Researcher: The target is the 16S rRNA (guanine(966)-N(2))-methyltransferase RsmD from Halanaerobiales.

Target sequence: MRIIAGIAGGRKLKSIKGTPTRPTLDRVKESLFSIINFYIPAARVLDLFAGFGSLGLESLSRGAKELLLVEKNKRNIQVIKDNIERCNFSDKAVVLREDVFIFLQNISSNFDLILMDPPYGKNYAARALELIIKNRVIAQDGIVVVEHGVEEEMKEYQSLEFIKSKSYGDTGITIYSAKG

Starting minibinder: MRIRIRVVKVGDRHYATASVETPGHGEASIRIPIDNPESFDPEARRRFAARARRFARRVERLLR

Here is the predicted structure of the unmutated complex.
Amino acid sequence: MRIIAGIAGGRKLKSIKGTPTRPTLDRVKESLFSIINFYIPAARVLDLFAGFGSLGLESLSRGAKELLLVEKNKRNIQVIKDNIERCNFSDKAVVLREDVFIFLQNISSNFDLILMDPPYGKNYAARALELIIKNRVIAQDGIVVVEHGVEEEMKEYQSLEFIKSKSYGDTGITIYSAKG
Amino acid sequence: MRIRIRVVKVGDRHYATASVETPGHGEASIRIPIDNPESFDPEARRRFAARARRFARRVERLLR
Repeated sequence: MRIIAGIAGGRKLKSIKGTPTRPTLDRVKESLFSIINFYIPAARVLDLFAGFGSLGLESLSRGAKELLLVEKNKRNIQVIKDNIERCNFSDKAVVLREDVFIFLQNISSNFDLILMDPPYGKNYAARALELIIKNRVIAQDGIVVVEHGVEEEMKEYQSLEFIKSKSYGDTGITIYSAKG
Repeated sequence: MRIRIRVVKVGDRHYATASVETPGHGEASIRIPIDNPESFDPEARRRFAARARRFARRVERLLR
């Protein structure tokens, strides 16, 4: 697992083997970040269900302004901190130890790019999207990227525009934008 | 928002850590490696406290 491009391109990222936390494959990251590259410069980024921080840290490497990672698992948080250090992003990234749904209920700011990779098959993506909409967590003209299992049906939302969906084996990527 | 600074040992490595808690949210923290607890003297603590305050402002900016 590594940063693919940008100022930290080629940096190896730490992960934990044999854990339910599943890292995003490099091919999926490369394709995703090619699709969303226009949204990254100067973005305030939120990485929900951050895991080892791979998605959020890639966005910083490619020119995002700052990054908040939300993760509740203590082991994962230590790995995220190590990865922040490996990439030299200590001045741009913060990892917050919090349940994502509690975080989304309480946050009073918004983000230009929201990345999420929730556990598959638990309806967590829909719950998070509903809270993001309700509490206006997505900024004007911002986007939300959802990594999900290919079998999961991604809903339409009144406040969001469906931009793109792609599949990579068992992994699906769905992108919404805020309706401006 | 509250800042708490402490020294911890993880395995055979020592760290200075700063934890920030914001009302309504969970903990955010940073750490830096140190050689041993004795090397975290008053001057080192002062320098790290300044880092911790900068970190706390960053946390506030992201949550605000």

Modeller: Every structure and outcome here comes from computed predictions of the interface, not from measurement.

Researcher: What does the binder substitution V8K do?

Modeller: It is predicted to improve binding, and the variant becomes the incumbent. Neither valine nor lysine at this first-strand position keeps a steady contact with the target, so the contacts don't explain the gain.

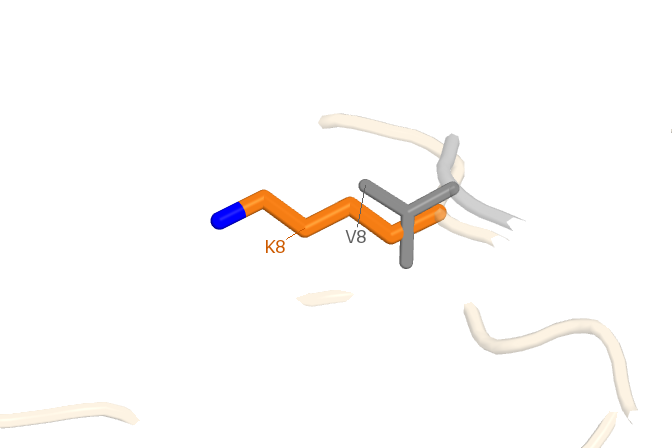
V8K, with no target residue near enough to draw; close-ups show old side chains in gray, new ones in orange and target residues in blue. Here and below, any dashes link polar atoms that lie close in one sampled model; only those that persist from model to model count as bonds in the text.

Researcher: And adding E21T+I30M+R31Q?

Modeller: This step is predicted to be helpful and is carried forward. On the binder's third strand, Arg31 hydrogen-bonds to target Gln78 and forms salt bridges with Asp82 and Glu85. Gln31 instead hydrogen-bonds to target Gln78 and Asp82 and rests against Lys81, which may prefer a neutral neighbour. Binder Met30 only grazes that lysine, and position 21 stays out of contact.

Elsewhere, binder Val10 now meets target Gln78 and binder Arg13 pairs with target Glu85, although binder Lys8 nears the like-charged target Lys81. No single substitution can take the credit.

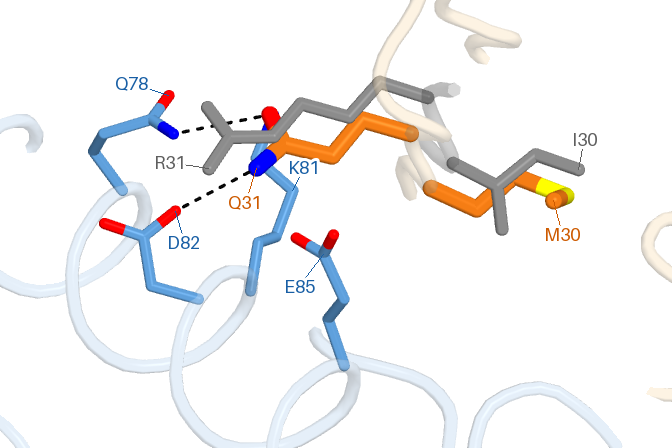
R31Q and I30M beside target Gln78, Lys81, Asp82 and Glu85.

Researcher: What about M30P on that incumbent?

Modeller: It is predicted to impair binding severely. The light touch on target Lys81 goes, as do the hydrogen bonds from binder Ser29 to the target's Val95 backbone and from binder Gln31 to target Gln78. Proline lacks an amide hydrogen and restricts the backbone, so it probably distorts the pairing strand. Met30 stays.

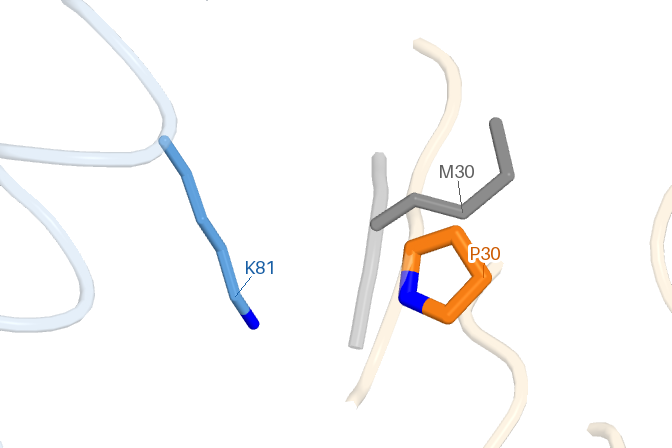
M30P near target Lys81.

Researcher: How does E27D+A28Y+F55W fare?

Modeller: It is predicted to be very harmful, leaving no reliable bound arrangement. In the incumbent, Glu27 pairs backbones with target Arg97, Ala28 skims target Val94 to Leu96, and the helix's Phe55 lies against target Val94. Two larger side chains may overcrowd this seam.

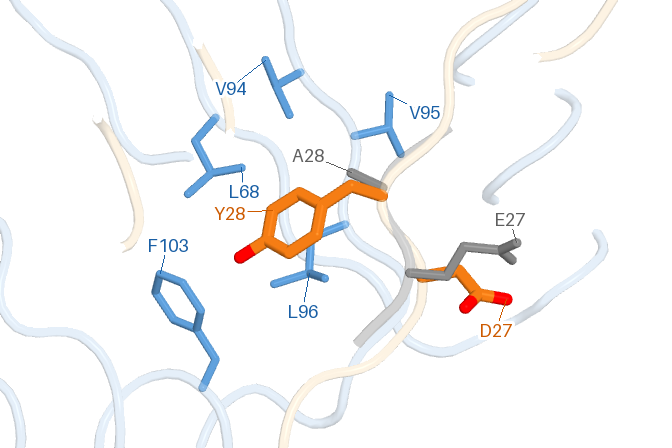
A28Y and E27D with target Leu68, Val94, Val95, Leu96 and Phe103.

Researcher: And Y15W+R61W+L63Y?

Modeller: Together they are predicted to impair binding greatly. The binder's second-strand Trp15 gains packing against target Asp82 and Glu85, and Tyr63 keeps leucine's contacts with target Ile107 and Ser108. But Trp61 cannot make arginine's salt bridge to target Glu66, and the binder's Gly24 and His25 lose hydrogen bonds to target Asn106 and Glu98. Extra packing apparently fails to offset these losses.

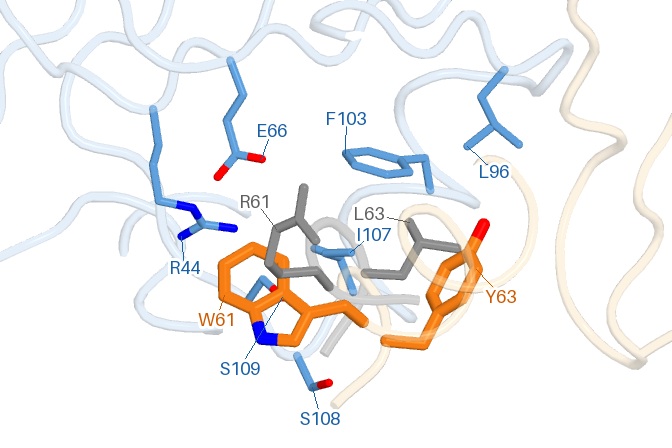
L63Y and R61W with target Glu66, Ile107, Ser108 and Ser109.

Researcher: What happens with M30Q+F55Y+L63N?

Modeller: The step is predicted to be very harmful, and the binder cannot be placed with confidence. All three positions become more polar. Since Phe55 covers target Val94 and Leu63 covers target Ile107, weaker hydrophobic packing is a plausible cause.

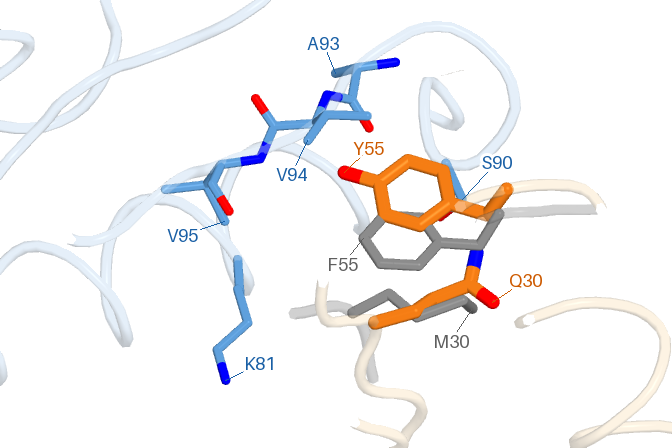
F55Y and M30Q, laid onto the earlier design's pose, near target Lys81, Ser90 and Val94.

Researcher: What about P33V+R58H+L62F?

Modeller: These are predicted to impair binding sharply, with no dependable complex to inspect. In the incumbent, Pro33 rests on target Glu85, and Leu62 fits against target Glu66, Leu68 and Val94. Binder Arg58 hydrogen-bonds to the backbone of target Ser90 and Asp91 and pairs with that aspartate's charge. Histidine, shorter and mostly neutral, probably cannot do the same.

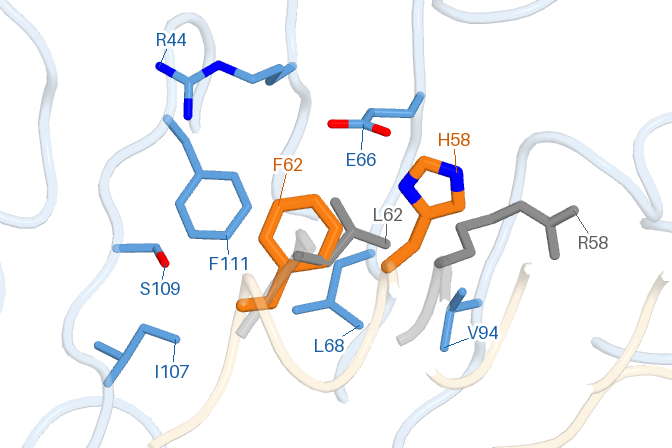
L62F and R58H with target Glu66, Leu68, Val94 and Phe111.

Researcher: And Y15Q+L62K+L63I?

Modeller: That combination is predicted to be highly harmful, and its placement is uncertain. Binder Tyr15 only brushes the target, whereas both leucines pack against it. Lys62 would bring a charge beside target Leu68 and Val94, a likely cost, though this step doesn't isolate it.

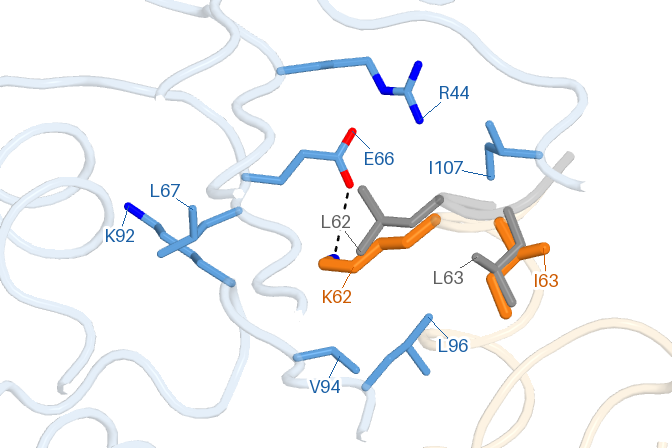
L62K and L63I with target Glu66, Val94, Leu96 and Ile107.

Researcher: How about G26E+M30E+P33Y?

Modeller: It is predicted to impair binding heavily. In the binder's loop, Gly26 makes a backbone hydrogen bond to target Glu98; Glu26 merely presses against it, putting two acids together. Positions 30 and 33 lose touch with target Lys81 and Glu85, and binder Val10 and Arg13 lose their contacts too. Charge repulsion may contribute.

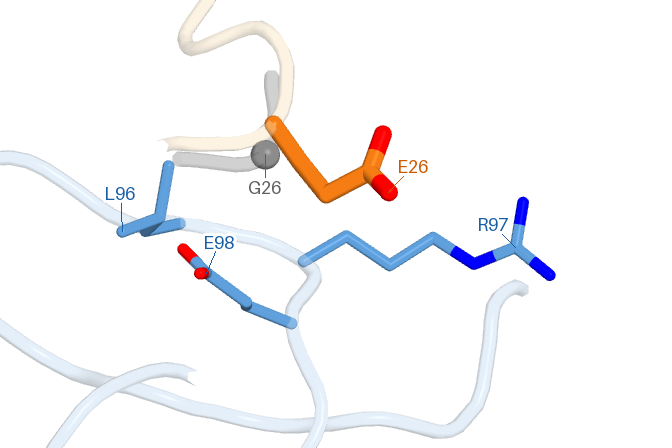
G26E beside target Leu96, Arg97 and Glu98.

Researcher: What does R2K do?

Modeller: It is predicted to be harmless but brings no clear gain, so the incumbent stands. This first-strand position keeps its charge and has no steady target contact either way.

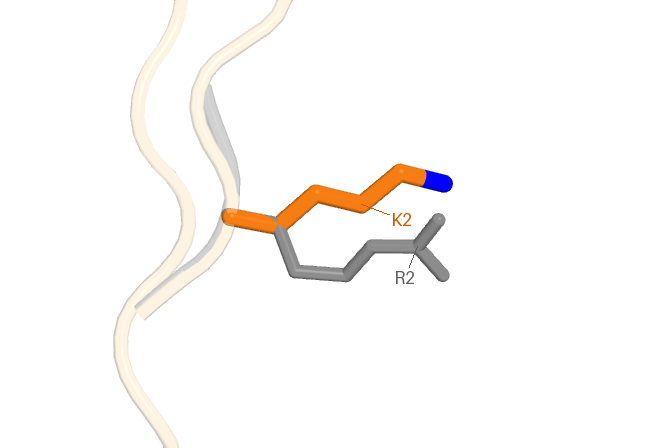
R2K, with no target residue close enough to draw.

Researcher: And F55I?

Modeller: Even alone, it is predicted to be very harmful. Binder Phe55 lies against target Val94, while the isoleucine variant has no trustworthy bound position. Hydrophobicity seems insufficient: the flat ring may fit better, or support the helix better than a beta-branched side chain.

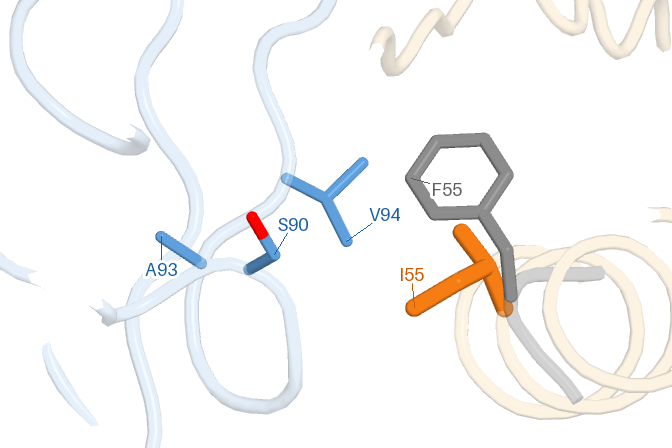
F55I near target Ser90, Ala93 and Val94.

Researcher: What comes of Q31H+R61K+L63Y?

Modeller: The trio is predicted to impair binding greatly. His31 keeps the hydrogen bond to target Asp82 but not to Gln78. Lys61, though positive, loses the salt bridge to target Glu66, perhaps through shorter reach, and Tyr63 no longer rests on target Ile107. Binder Arg13 also lets go of target Glu85.

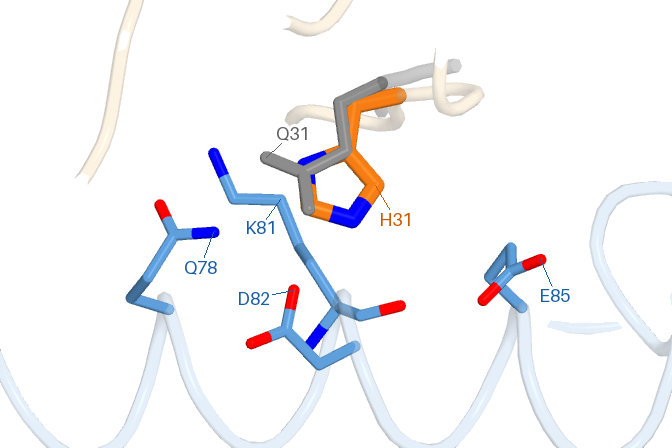
Q31H beside target Gln78, Lys81, Asp82 and Glu85.

Researcher: And G26A+S29T+V59Y?

Modeller: This is predicted to be very harmful. Ala26 and the helix's Tyr59 add packing against target Leu96, and Thr29 still bonds to target Lys81. However, position 26 loses its backbone bond to target Glu98, position 29 unpairs from target Val95, and binder Gly24 and His25 lose their hydrogen bonds. The added bulk may wedge the surfaces apart.

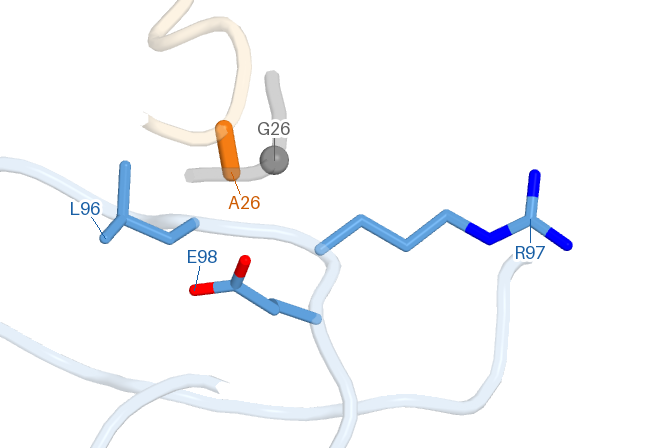
G26A beside target Leu96, Arg97 and Glu98.

Researcher: What about V10E+M30Y+R58A?

Modeller: They are predicted to impair binding severely. Tyr30 reaches target Ser90, but Ala58 gives up arginine's polar network around target Ser90 and Asp91, and Glu10 hardly meets target Gln78. Binder Ser29 and Gln31 also lose bonds to target Val95 and Asp82, so the damage may be shared.

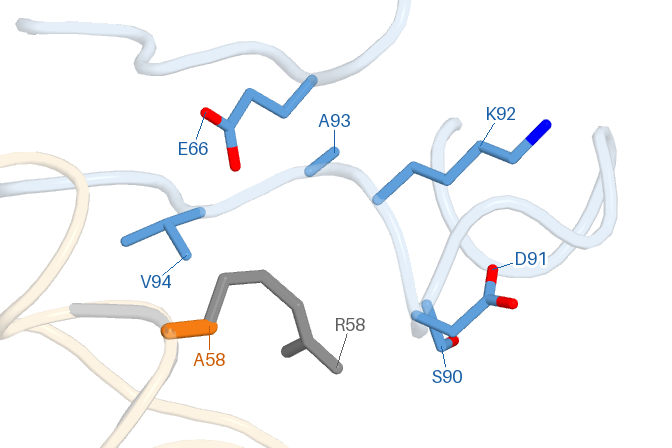
R58A with target Ser90, Asp91, Lys92 and Val94.

Researcher: How does H25R+G26E+Q31D do?

Modeller: It is predicted to be highly harmful, and no convincing complex emerges. The incumbent's His25 hydrogen-bonds to target Glu98 and nestles among Phe103, Asn106 and Ile107, a niche arginine may fit poorly. The new acids would also face target Glu98 and Asp82, inviting repulsion.

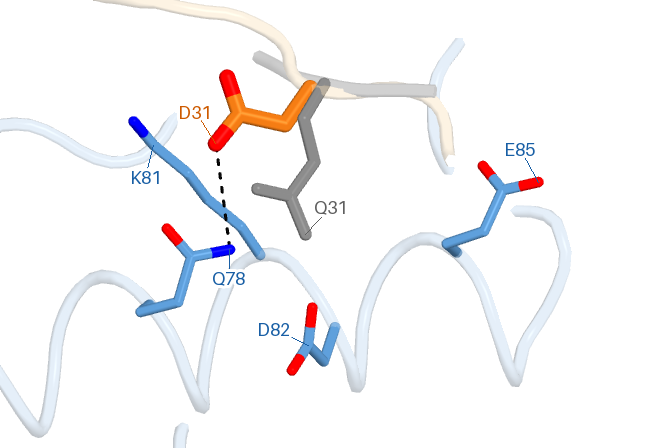
Q31D with target Gln78, Lys81, Asp82 and Glu85.

Researcher: And F55L+R61G+R64Y?

Modeller: This step is predicted to impair binding greatly. Leu55 scarcely reaches target Val94, and Gly61 removes the salt bridge to target Glu66 and may loosen the helix. Terminal Tyr64 skims target Ser108 and Ser109 as arginine does, while binder Arg13 loses its pairing with target Glu85.

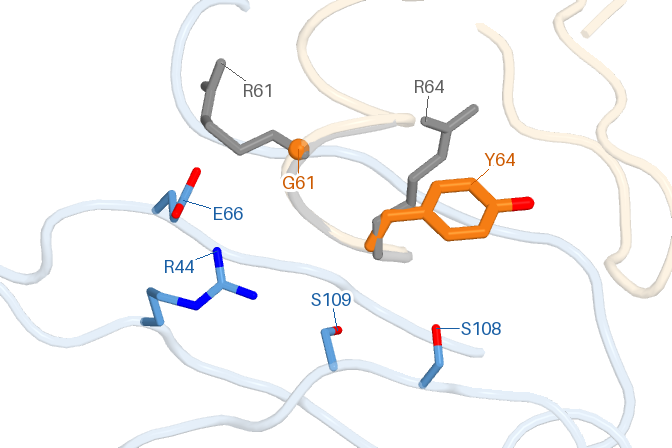
R61G and R64Y with target Arg44, Glu66, Ser108 and Ser109.

Researcher: Which design is best overall?

Modeller: The one carrying V8K+E21T+I30M+R31Q, which is predicted to improve binding greatly over the start and has a confidently modelled interface.

Final sequence: MRIRIRVKKVGDRHYATASVTTPGHGEASMQIPIDNPESFDPEARRRFAARARRFARRVERLLR

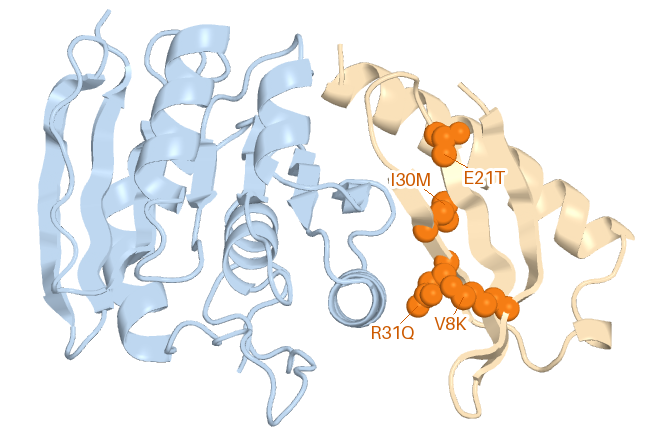
The final complex, with the target pale blue, the binder pale orange and side chains that differ from the start as orange spheres.

Researcher: What does this target want from a binder?

Modeller: The predictions favor a strand whose residues 27 and 29 pair with the backbone of target Arg97 and Val95, preceded by a compact Gly24, His25 and Gly26 loop. Against the target helix spanning Gln78 to Glu85, they favor a neutral hydrogen-bonding glutamine at binder position 31, supported by Val10, Arg13 and Pro33.

On the binder's helix, they favor Phe55, Val59 and Leu62 around target Val94, Leu63 on target Ile107, and arginines at 58 and 61 for target Asp91 and Glu66.

The clearest things to avoid are proline at binder position 30 and isoleucine at 55. Less certainly, because those substitutions come in groups, the predictions disfavor extra bulk along the strand seam, acids facing target Glu98 or Asp82, polar replacements in the hydrophobic patch, and losing Arg58 or Arg61 from the binder.